The target is a bacterial cyclophilin-like domain-containing protein.

Target sequence: MWMTVGERRFAITLANNEATRAFAATLPLTLDMEDLHGNEKKKELPEALPTSESRPGTIRNGDLMLWGSRTVVIFYKTFDSAYSYTRLGRVDDPTGLAQALGSGDVRVMFSQ

Starting minibinder sequence: RRRREIRREARQLRRHEADLRDMIRRSARNVRRARASGASPAKQRALAKDLQNLLGNLAMLLAEMFVFFFQNFVLQ

Backbone model:
Amino acid sequence: MWMTVGERRFAITLANNEATRAFAATLPLTLDMEDLHGNEKKKELPEALPTSESRPGTIRNGDLMLWGSRTVVIFYKTFDSAYSYTRLGRVDDPTGLAQALGSGDVRVMFSQ
Amino acid sequence: RRRREIRREARQLRRHEADLRDMIRRSARNVRRARASGASPAKQRALAKDLQNLLGNLAMLLAEMFVFFFQNFVLQ
């Protein structure tokens, strides 16, 4: 799977679960994502996805997660978190991801 | 405007809470059904763990919401 941000493209390895299959079925998907707290970009999907919650302990730069049943999150920092998520995937090489996403709202496209 | 951003964030937090509460209701139903149907002990433990994770998320979200409202409506 590919995540396109402006002129940059990031390869993503999908997790193997029901949520990632449901997410992949919605591609191509363009989201106008919102920044909060300088750690992540997030957007609520119009439809809930099936979930399989786990607690990663540490969020890593490039993690793609589902919070709750409908909030897609791309993380661009590494930090400890006590929240549970459904893992959707991970950016293979997150070099330059934070810079590409920038400090504000950002349009992100997910495609096969 | 700062006030508009605060209202937007407040609405998002409330939607996130509602989503979690819906998930918890469904998860609790799944636990009850697994017990009633005599599902394996391993399956019952896995479902109980899922519910525990969701309850933990709700507790942390409620704490975040409390701090948010305190900072924006008490300390200003």

All structures and outcomes here come from computation, not from laboratory measurement.

The first trial, N57H, is predicted to bind far less tightly than the parent sequence, meaning the best design so far. On the binder's second helix, N57 rests against target Y83 and S84 and hydrogen-bonds to the S84 backbone. With histidine there is no reliable bound arrangement, perhaps because a ring cannot reproduce the amide's geometry. N57 stays.

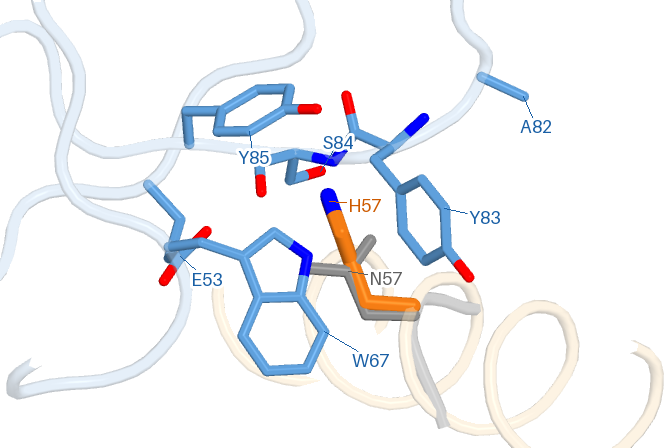
N57H is overlaid on the parent's pose near target Y83 and S84, with the old side chain gray, the new one orange and target residues blue. These views use one predicted model apiece and draw its polar contacts as dashes; the text counts only contacts that most of the models share.

Modeling suggests that N57Q greatly loosens binding. Glutamine keeps the amide but carries it one carbon farther out, and the binder's placement becomes uncertain. The bond to the target S84 backbone may therefore depend on reach as well as chemistry.

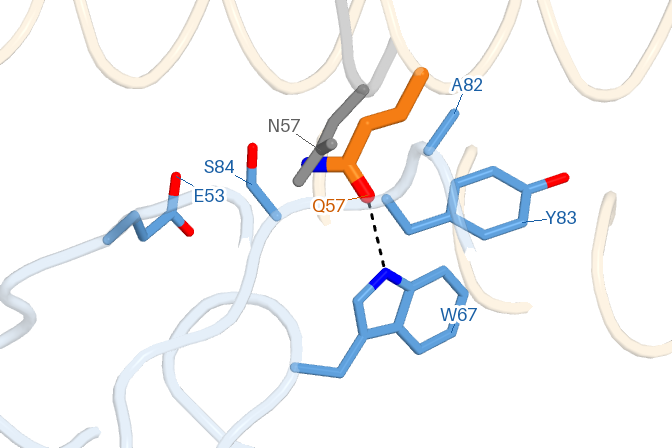
N57Q is shown with target E53, Y83 and S84.

With M60I, binding is expected to increase. Both side chains at this second-helix position lie against target A82 and Y83, but binder E64 now also packs against Y83. The stiffer, branched isoleucine may fit this patch better, outweighing a new approach between the positive charges of binder K49 and target R55. M60I joins the parent sequence.

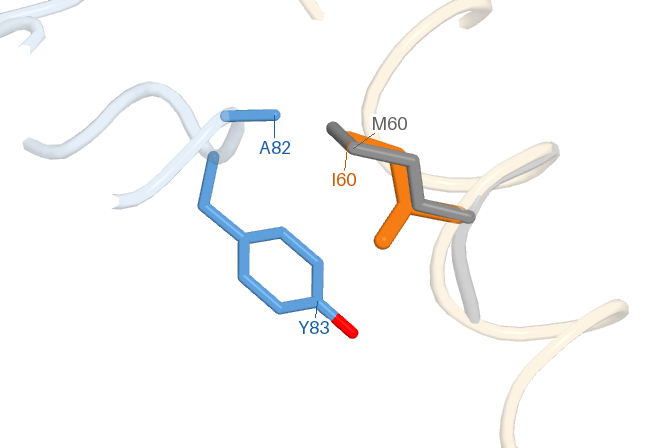
M60I is shown beside target A82 and Y83.

Swapping in E64Y is predicted to leave a much weaker binder. Farther along the second helix, E64 both touches and hydrogen-bonds to target Y83. The tyrosine variant has no dependable pose, possibly because a bulky ring cannot meet Y83 as the carboxylate does. E64 is retained.

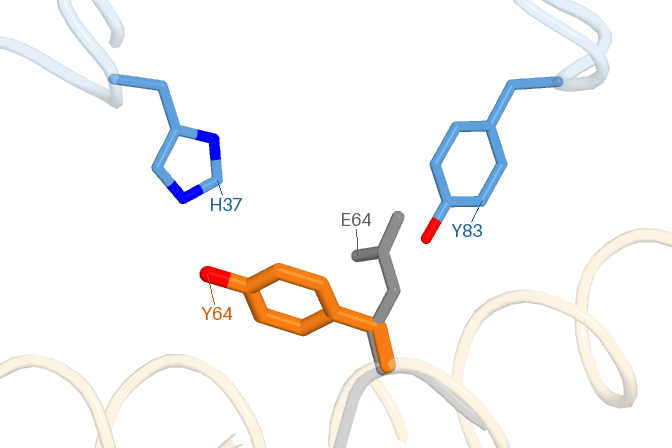
E64Y is overlaid on the parent's pose near target H37 and Y83.

For N53W, the predicted effect on binding is negative. Binder N53, on the second helix, hydrogen-bonds to target R55 and leans on S84. With tryptophan the binder sits differently: W53 contacts target L36, K42, E44, W67 and T71, and hydrogen-bonds to E44. These contacts belong to another binding arrangement, so they cannot be read as additions to the old interface. The mutation is dropped.

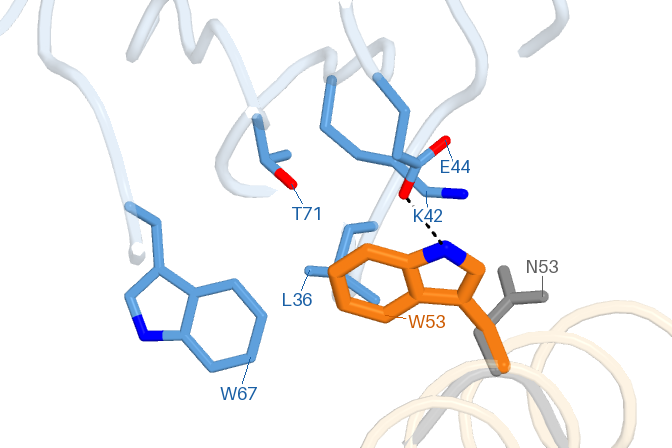
N53W is shown with target L36, K42, E44, W67 and T71, with the parent overlaid on the new pose.

The N53E variant is expected to bind about as well as the parent sequence. The glutamate hydrogen-bonds to target S84 instead of R55, and binder K49 no longer lies close to target R55. Trading one polar partner for another seems to come out even, and the parent is kept.

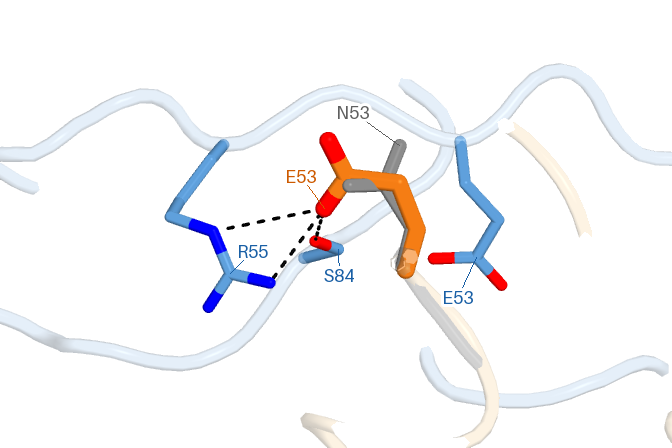
The binder's N53E is shown with target E53, R55 and S84.

The computation points to far looser binding for D19Y. On the first helix, D19 nestles against target S69 and hydrogen-bonds to both its side chain and its backbone. Tyrosine is probably too large to make that short-range grip, and no convincing complex emerges. D19 stays.

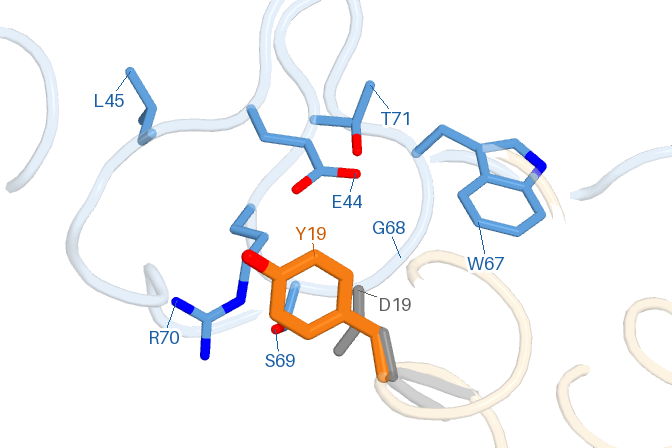
D19Y is overlaid on the parent's pose near target W67, G68, S69 and R70.

Once I60V is introduced, binding is expected to fall sharply. Valine still touches target A82 and Y83, but binder E64 stops packing against Y83, and binder K49 is no longer near target R55. One carbon less may leave the patch underfilled, although these modest changes do not fully explain so large a loss. I60 remains.

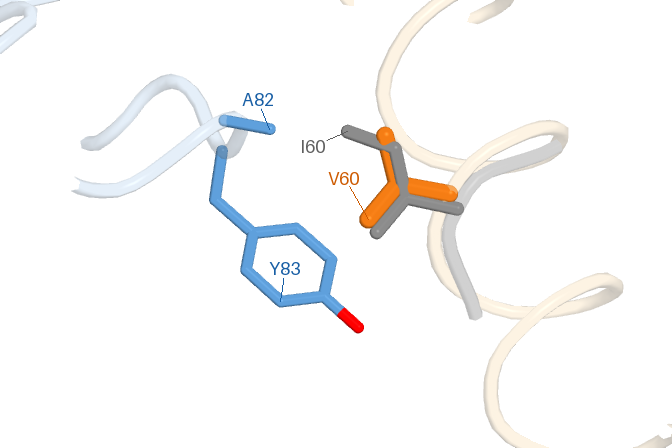
I60V is shown beside target A82 and Y83.

Substituting N57R is predicted to weaken the binder greatly. In the current parent, N57 hydrogen-bonds to target E53 and S84 while keeping its S84 backbone bond and its packing. Arginine might seem a good partner for the acidic E53, yet the variant cannot be placed with confidence, perhaps because the side chain is too long.

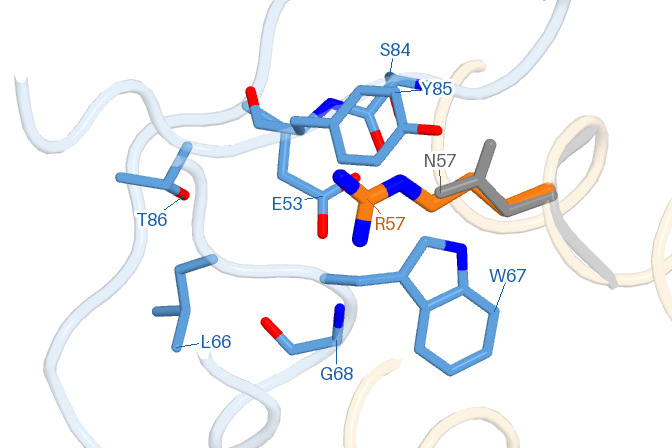
N57R is overlaid on the parent's pose near target E53, W67 and S84.

The computed binding outlook for N57V is strongly negative. Valine is close to asparagine in size, but its side chain cannot hydrogen-bond to target E53 or S84. No trustworthy pose results, which suggests that filling the space is not enough.

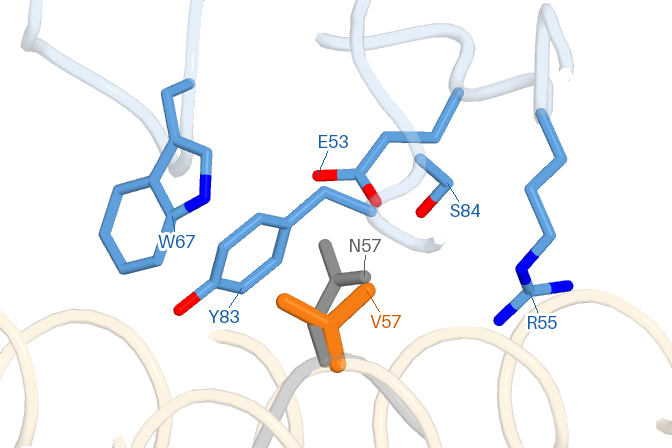
N57V is overlaid on the parent's pose near target E53, Y83 and S84.

The N57S variant should, by prediction, bind much less tightly than the parent sequence. Serine is polar, but it may be too short to reach target E53 and S84 while resting on Y83. The bound arrangement is again uncertain, and N57 is kept.

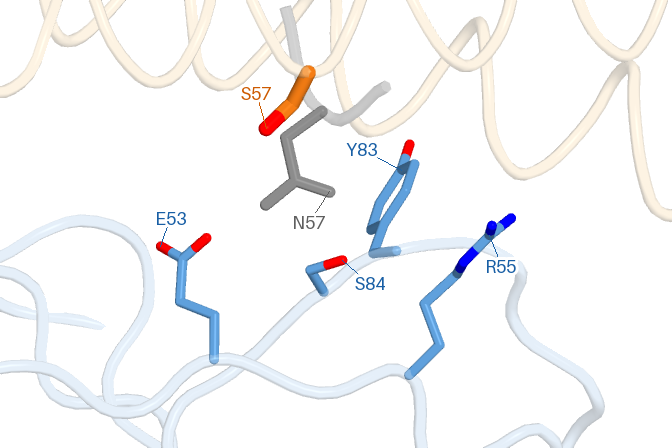
N57S is shown with target E53, R55, Y83 and S84.

Modeling indicates that N53H loosens binding greatly. Where asparagine meets target R55 and S84, histidine gives no well-defined complex. A rigid ring may suit this polar spot poorly, but size alone is no explanation, since the larger tryptophan costs less. N53 stays.

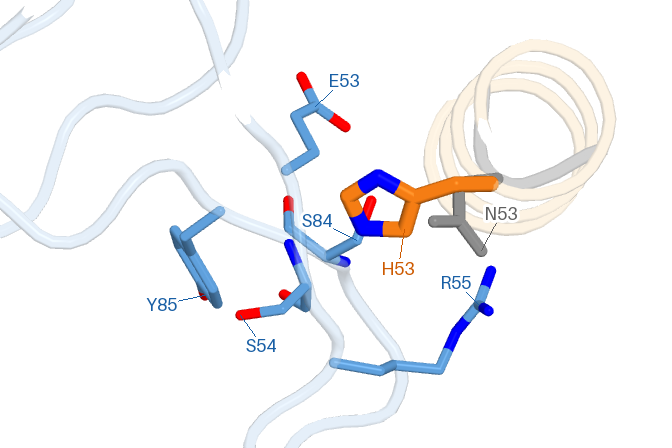
The binder's N53H is overlaid on the parent's pose near target E53, R55 and S84.

With E5R, binding is expected to stay about level. Neither residue at this first-helix position makes a lasting contact with the target, which probably explains why reversing the charge matters so little. Binder N53 loses its packing against target S84 at no evident cost. The mutation is not carried forward.

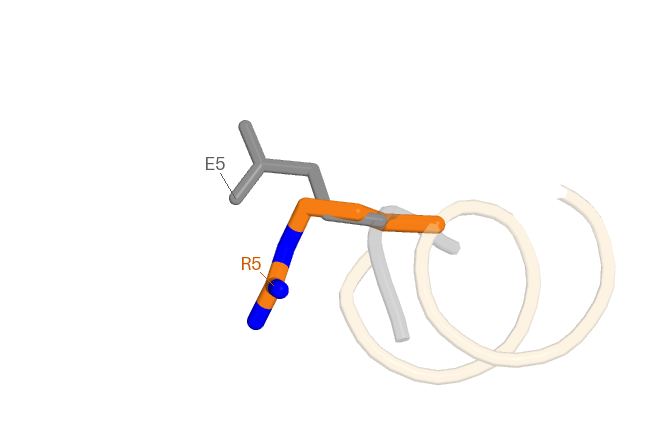
E5R is shown with no target residue near enough to draw.

Swapping in N57Q, now alongside I60, is again predicted to give a far weaker binder. The asparagine's bonds to target E53 and S84 give way to an unresolved pose, so isoleucine nearby apparently cannot compensate for the longer amide. The parent is unchanged.

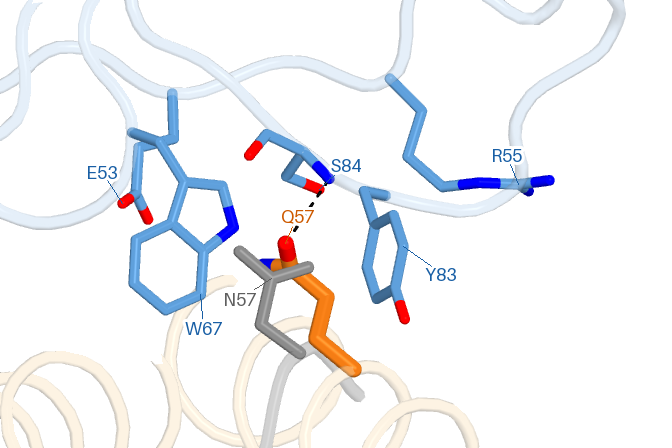
N57Q is shown with target E53, R55, Y83 and S84.

For L54A, the predicted effect on binding is positive. On the second helix, L54 presses against target E53, whereas alanine only grazes it. Binder N53 exchanges its hydrogen bond to target R55 for bonds to S84 and the E53 backbone, while binder L61 loses contact with target W67. Removing a bulky nonpolar group beside a charged loop residue may let the neighboring asparagine settle in. L54A joins the parent sequence.

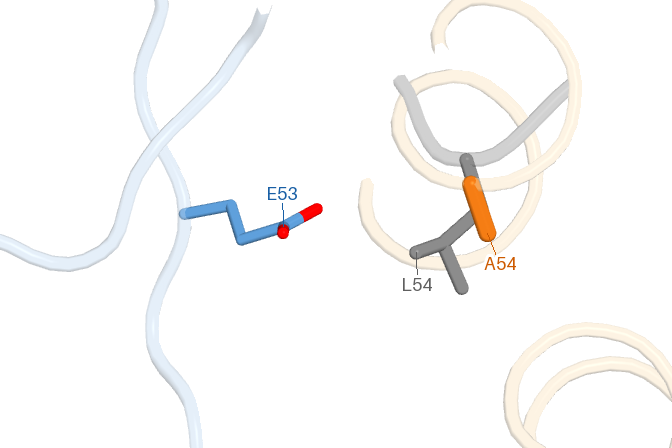
L54A is shown beside target E53.

The Q52A variant is expected to bind about as tightly as the parent sequence. Neither side chain at this second-helix position consistently engages the target, so trimming it appears to change little. Q52 is retained.

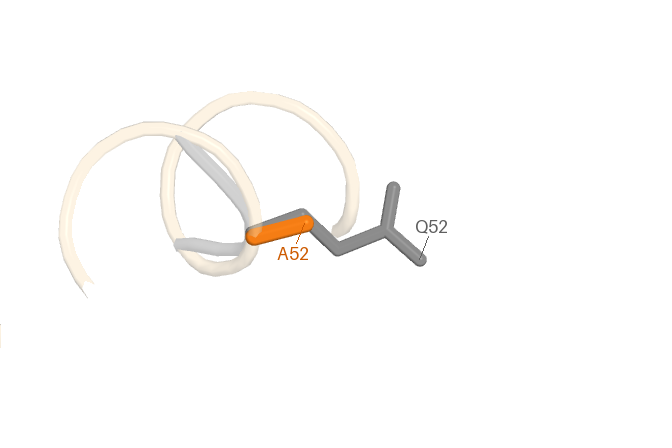
Q52A is shown with no target residue near enough to draw.

The best design overall is L54A+M60I, which has a confidently modeled interface and is predicted to bind far better than the start.

Final sequence: RRRREIRREARQLRRHEADLRDMIRRSARNVRRARASGASPAKQRALAKDLQNALGNLAILLAEMFVFFFQNFVLQ

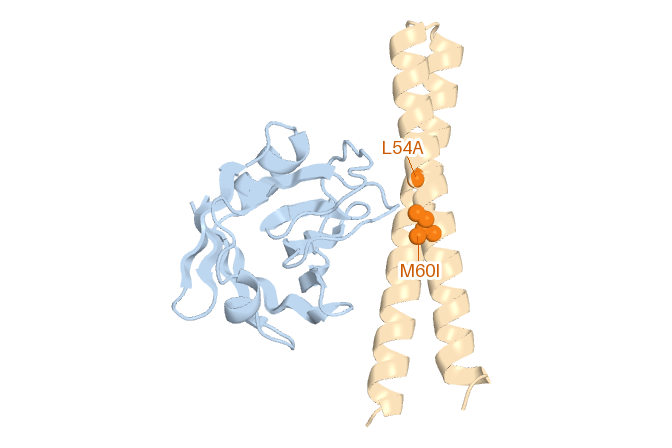
The final complex shows the target in pale blue and the binder in pale orange, with the side chains of L54A+M60I as orange spheres.

Against this target, the predictions favor a second helix closely fitted to the A82–S84 loop and E53. Binder position 57 calls for asparagine, as every replacement tried fares far worse. Position 60 prefers isoleucine to methionine or valine, and E64 supplies a hydrogen bond to target Y83. Position 54 does better with alanine than leucine, while position 53 suits asparagine or, at least alongside L54, glutamate.

On the first helix, the predictions favor the short, acidic D19 at target S69. Binder R8 forms salt bridges with target E34 and D105, R15 forms one with target E44, and Q12 hydrogen-bonds to target E34 and K42. Binder H16 and L20 cover target W67, and M23 lies against target T51, G68 and S69. Apart from D19, these roles rest on modeled contacts alone, untested by mutation. The changes tried at binder positions 5 and 52 offer little, and those to avoid are replacing N57, shortening I60 and placing aromatic rings at 19, 53 or 64.